Shaping a helical minibinder against a DUF2778 protein

A phenylalanine sits on a loop of our target, just after an aspartate and a proline, offering a binder a nonpolar ring close to a negative charge. The target is a DUF2778 domain-containing protein from Pseudomonadota, possibly just one domain of it, and the binder is a 78-residue minibinder.

Target sequence: MSNNLRYSISDEMLYGSIGGKSFSMKAYSGGGRGSTANMELCDLRHWSSQKKAPPAFSRSDRGGPLPPGHYLVNYYGVHEHLGRCAELSQTLTSLLYSDPFSSIGLSVTERSGFFIHGRGPKGSDGCIVPDKATDLRALLDAIESSPSPILLTVYSEGMNAEKIDAARFFGNVG

Starting binder sequence: MKDWEKELDKMEEAAIKELKKVYKLRLKKLIKKYKDLDKEKLKELVEKFEKHYEKKLKKIKKFFEIMRRWYARQEKRQ

That phenylalanine is the target's F101. The binder's first helix lies along the target's L92, L96, Y97, D99 and F101, while its second runs from F101 past L95 and L72 toward S148. All structures and outcomes here are model predictions, untested by experiment. Each step edits the working design, meaning the best design so far.

Step 1 is K55E, which appears neutral for predicted binding. Neither lysine nor glutamate makes lasting contact with the target from this spot on helix 2, which probably explains why reversing the charge matters so little. The working design keeps K55.

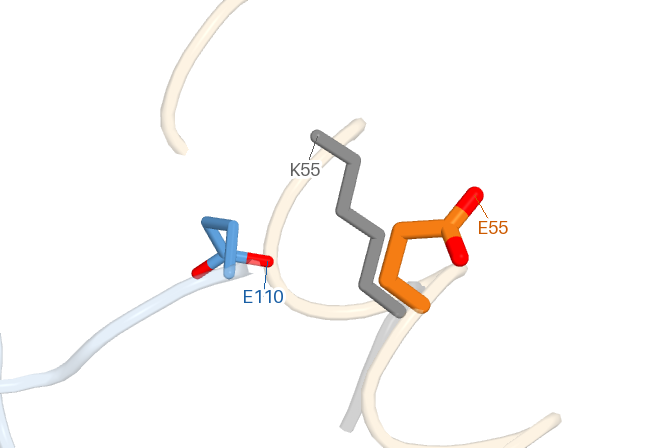
K55E near the target's E110, with the old side chain in gray, the new one in orange and the target in blue. Dashes in these pictures mark polar contacts in a single prediction; only those that persist from model to model count as bonds in the text.

Under I66M, step 2, the interface is predicted to become stronger. Isoleucine on helix 2 only grazes the target's N74. Methionine settles against the strand residues L72, V73, N74 and S89 and makes a backbone hydrogen bond to N74, while the binder's K59 gains a bond to the backbone of the target's R111. A longer, unbranched chain seems to reach surface that isoleucine cannot. I66M is carried forward.

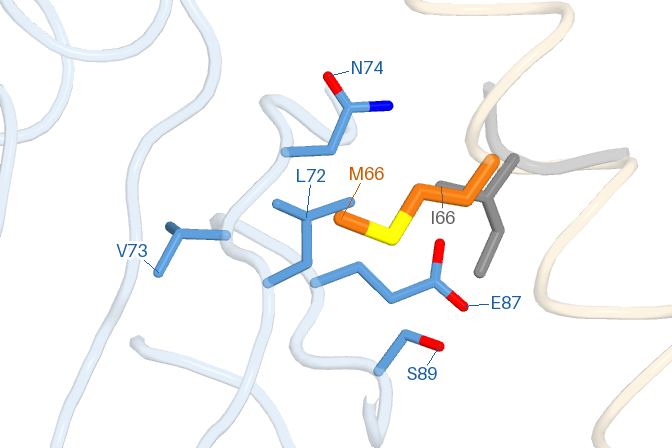
I66M beside the target's L72, V73, N74 and S89.

Step 3 pairs R26K with M66A, for a computed loss in affinity. On helix 1, arginine bonds to the backbone of the target's Y97 and S98 and forms a salt bridge with D99; lysine retains only the bond to Y97. Alanine at 66 preserves the backbone bond but gives up methionine's packing. Either loss could be responsible, and neither edit is kept.

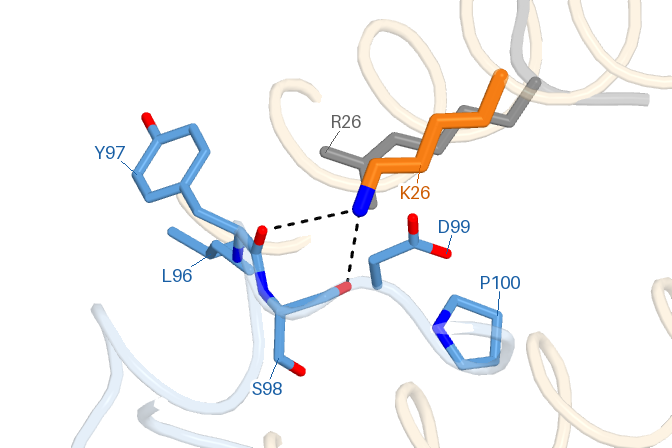
R26K with the target's Y97, S98 and D99.

In step 4, M66W appears to compromise predicted binding. Tryptophan still covers the target's L72, N74 and S89 and adds E87, but the V73 contact and the backbone bond to N74 disappear. The rigid ring may be too bulky to sit closely against these strands. Methionine stays.

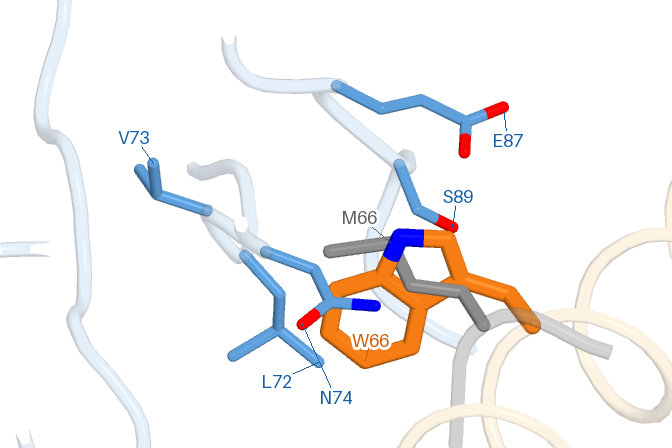
M66W against the target's L72, N74, E87 and S89.

With E18K and F63T together, step 5, the modelled interface becomes far weaker. E18 on helix 1 lies against the target's L96 and Y97 and hydrogen-bonds to Y97, while F63 on helix 2 covers the target's L72 and L92. The variant cannot be placed reliably on the target, and we cannot separate the charge reversal from the loss of the ring. Both edits are dropped.

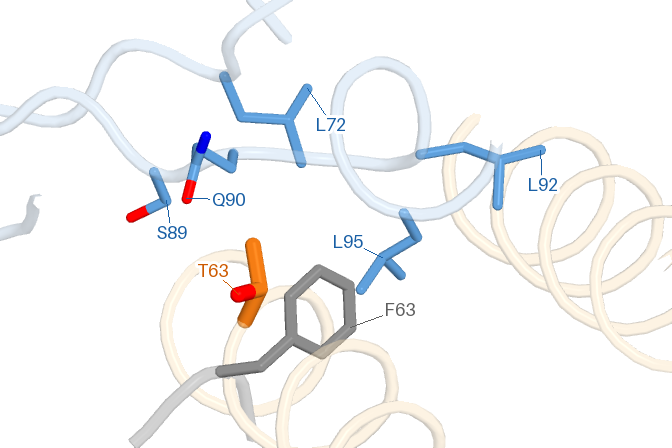
F63T among the target's L72, L92 and L95.

Step 6, R69Q, gives a large predicted loss in affinity. In the working design, this helix 2 arginine forms a salt bridge with the target's E87. Glutamine is shorter and uncharged, and no dependable binding arrangement emerges with it. The charge pair plausibly anchors this part of the helix, and R69 remains.

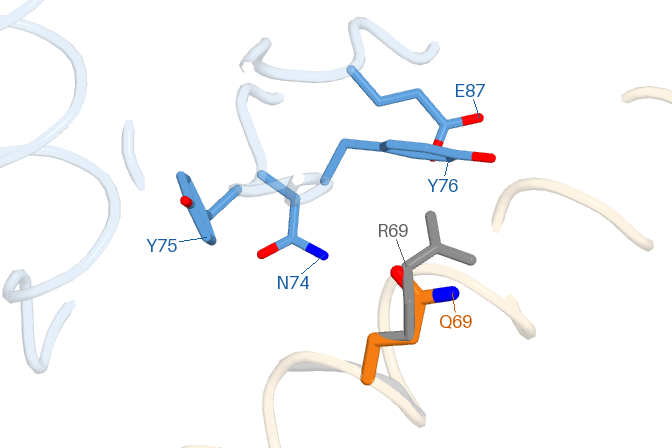
R69Q laid onto the earlier design's pose, near the target's Y76 and E87.

In step 7, H52F appears to boost predicted binding greatly. Histidine on helix 2 rests on the target's P100, whereas phenylalanine reaches the target's E110 and F169. The binder's K55 also comes against E110, although R26 loses its bond to the target's S98. A fully nonpolar ring probably suits F169 and the carbon stem of E110 better than histidine does. H52F joins the working design.

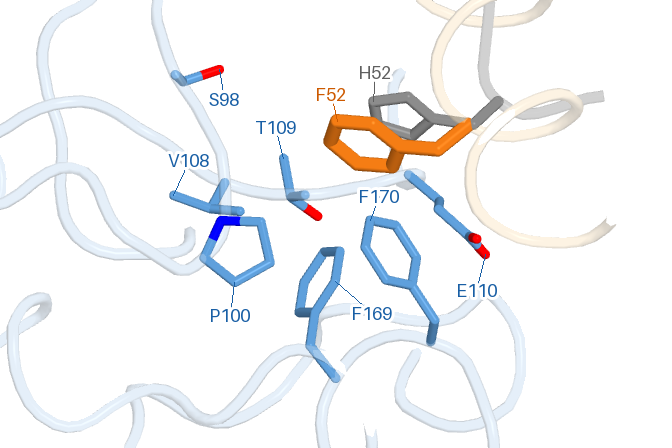
H52F with the target's P100, E110 and F169.

Under E18N, step 8, the interface is expected to become far weaker. Glutamate's contacts with the target's L96 and Y97 give way to a complex too uncertain to read. Asparagine is polar too, so this single edit suggests that glutamate's reach, its charge or both matter here. E18 is retained.

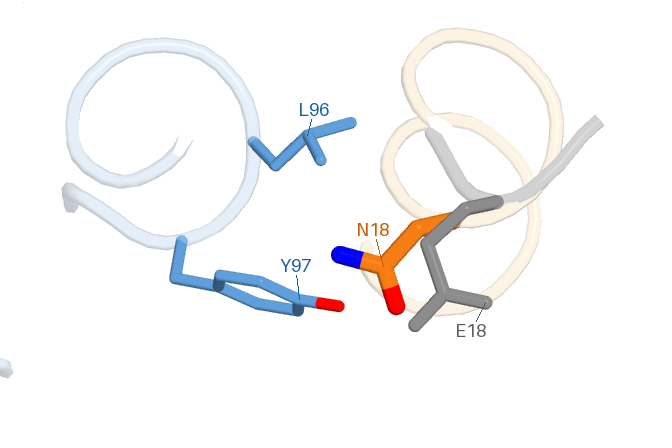
E18N laid onto the earlier design's pose, beside the target's L96 and Y97.

Step 9, L30Y, brings a computed loss in affinity. Leucine on helix 1 touches the target's F101. Tyrosine does too, and adds a hydrogen bond to the target's D99, but the binder's R26 loses its salt bridge to that aspartate, and F52 and I60 lose some packing. The new bond may cost more than it returns. Leucine stays.

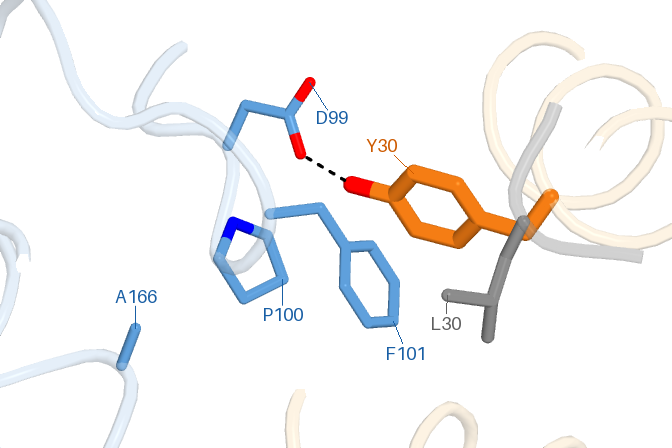
L30Y next to the target's D99 and F101.

In step 10, A15L with K48M appears to compromise predicted binding severely. A15 on helix 1 only brushes the target's L92 and L96, and K48 on helix 2 leans on the target's F170. The variant has no trustworthy placement. Leucine might crowd a tight space, or the lysine might be missed, but the pair cannot tell us which. Both edits are discarded.

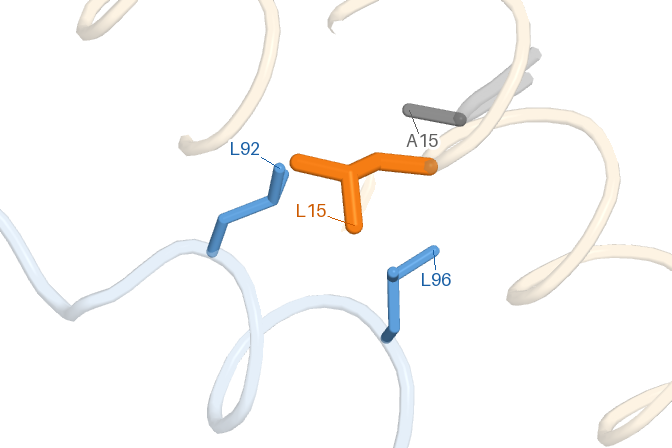
A15L laid onto the earlier design's pose, facing the target's L92 and L96.

Under F63I, step 11, the modelled interface becomes much weaker. Phenylalanine spans the target's L72, T91 and L92, and with isoleucine the binder's position becomes uncertain. Both side chains are hydrophobic, so this patch seems to need the breadth and reach of a ring. The working design is unchanged.

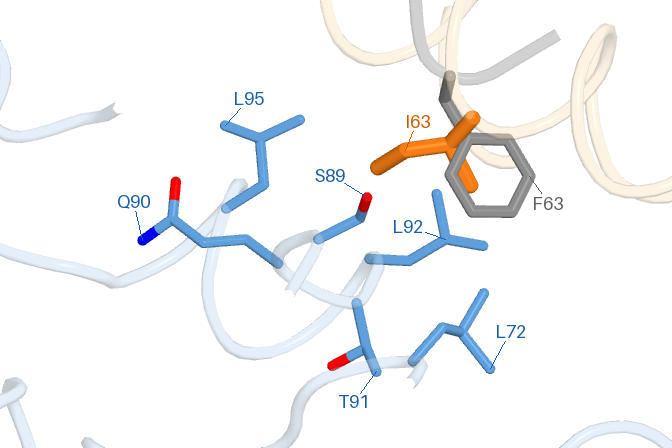
F63I among the target's L72, T91, L92 and L95.

Step 12, F52A, yields a predicted loss in affinity. Alanine touches the target's P100 but no longer reaches E110 or F169, and the salt bridge from the binder's R26 to the target's D99 also goes. Together with the histidine result, this suggests that the position benefits from a large nonpolar side chain. F52 is kept.

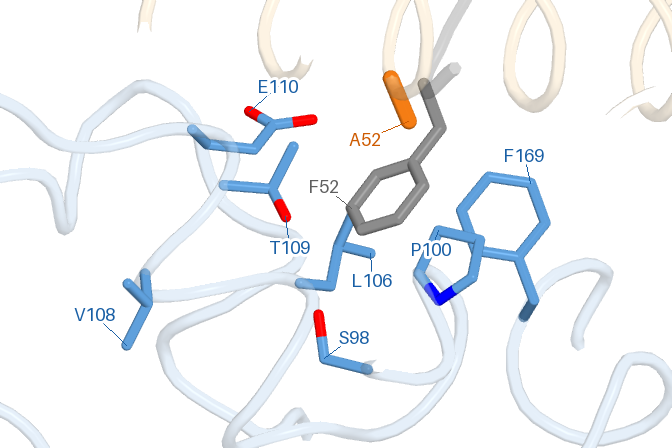
F52A with the target's P100, E110 and F169.

In step 13, K56L appears to compromise predicted binding badly. From helix 2, lysine hydrogen-bonds to the backbone of the target's L95 and S98 and to the S98 side chain. Leucine lies against the target's L95, S98 and T109, but its side chain cannot donate a hydrogen bond, and the binder's R26 also loses hold of the target's D99. Lysine probably satisfies backbone oxygens where a target helix ends, a job that packing cannot do. K56 stays.

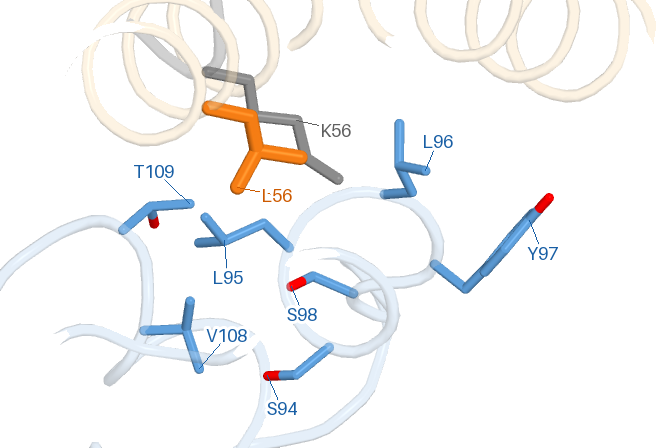
K56L beside the target's L95, S98 and T109.

Under W70S, step 14, the interface is predicted to become far weaker. Tryptophan, late in helix 2, covers the target's N74, S148 and P149, whereas serine scarcely reaches N74 and P149. The binder's R73 also loses its hydrogen bond to N74. The broad ring likely seats this end of the helix, and it is retained.

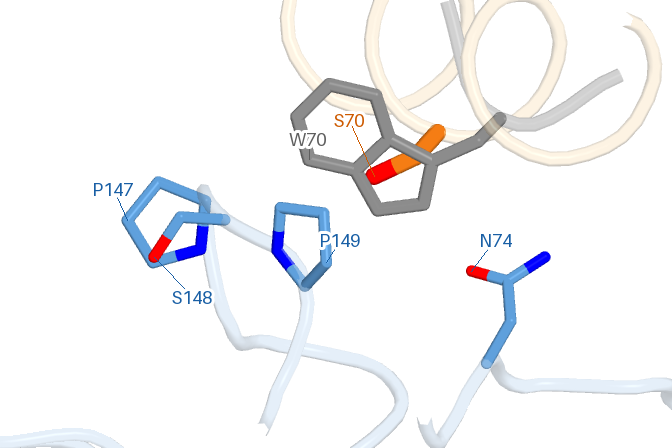
W70S near the target's N74, S148 and P149.

Step 15 combines K48Y and F63Y, for a computed gain in affinity. Where lysine touches only the target's F170, Y48 nestles among its F57, P100, F101, E110 and F169 and hydrogen-bonds to E110. Y63 keeps a ring on the target's L72 and L92 while trading T91 for L95. The contacts change more at 48, but neither edit is tried alone, so the credit belongs to the pair. Both enter the working design.

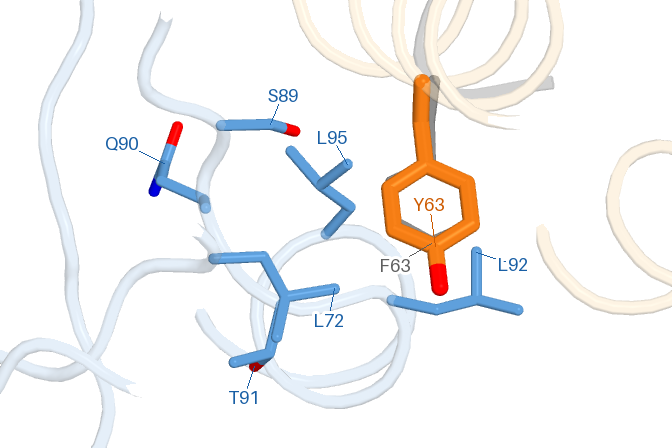
F63Y among the target's L72, T91, L92 and L95.

In step 16, F64S with M66Q appears to weaken predicted binding sharply. F64 on helix 2 rests on the target's L92, and M66 on the target's L72, N74, E87 and S89. With both made polar, no reliable complex is found. Lost hydrophobic packing is a likely cause, though we cannot apportion it. Neither edit is kept.

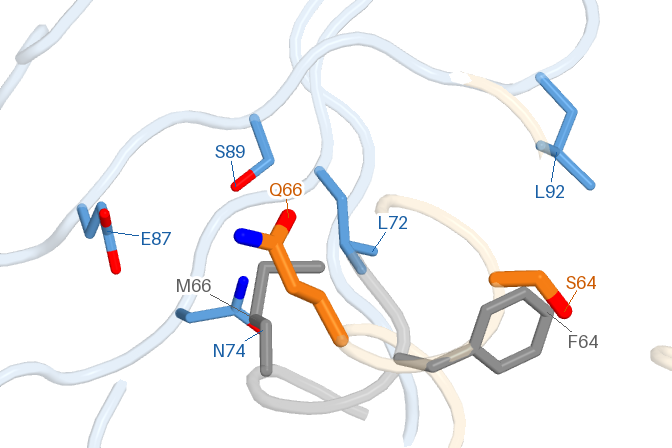
M66Q and F64S with the target's L72, N74, E87, S89 and L92.

Under I60Y, step 17, the interface is expected to become far weaker. Isoleucine in the middle of helix 2 fits against the target's L95 and L96. The tyrosine variant cannot be positioned with confidence, so there are no new contacts to explain the result; perhaps the long, polar-tipped ring has no room. I60 remains.

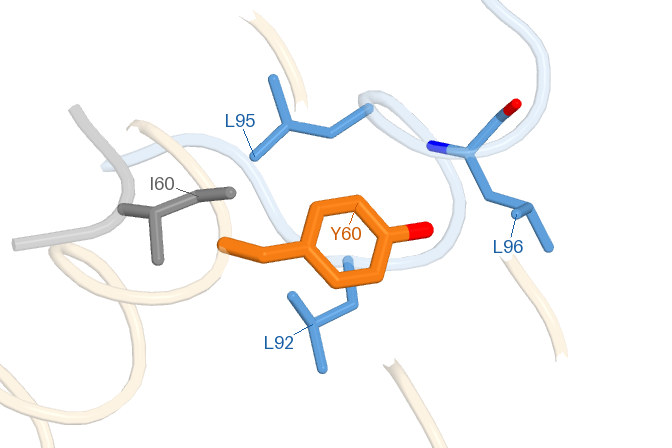
I60Y facing the target's L92, L95 and L96.

The best design overall is the one from step 15. It carries I66M, H52F, K48Y and F63Y, has a confidently modelled interface, and is predicted to bind far better than the start.

Final binder sequence: MKDWEKELDKMEEAAIKELKKVYKLRLKKLIKKYKDLDKEKLKELVEYFEKFYEKKLKKIKKYFEMMRRWYARQEKRQ

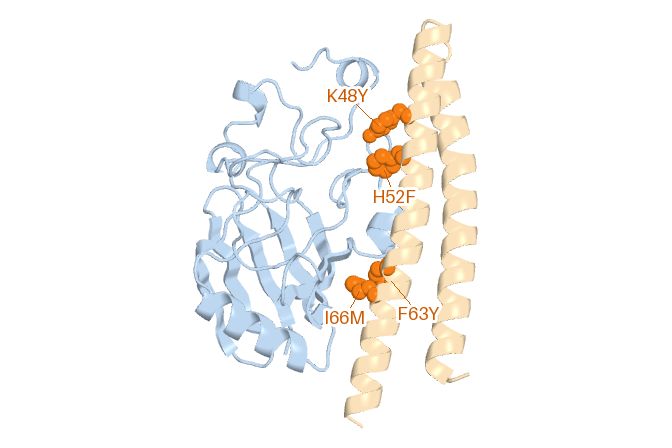
The whole final complex, with the target in pale blue, the binder in pale orange and the side chains that differ from the start as orange spheres.

What, then, does this target want? At the centre, the predictions favor well-fitted hydrophobic cover for the target's L72, L92, L95 and L96. The binder supplies isoleucine at 60, an aromatic ring at 63 and flexible methionine at 66, with F64 alongside. They also favor rings on both flanks: phenylalanine at 52 by the target's P100 and E110, and tryptophan at 70 by its N74 and S148. Tyrosine at 48 reaches the target's F101 and neighbouring rings, though its benefit is seen only together with Y63.

Around this packing, the predictions favor specific polar partners on the binder: glutamate at 18 for the target's Y97, lysine at 56 for the backbone of its L95 and S98, arginine at 69 for its E87 and, less certainly, arginine at 26 for its D99. They disfavor shrinking the interface rings, putting bulky rings at 60 or 66, replacing those polar partners with uncharged side chains, and adding a hydrogen bond at the expense of an existing salt bridge.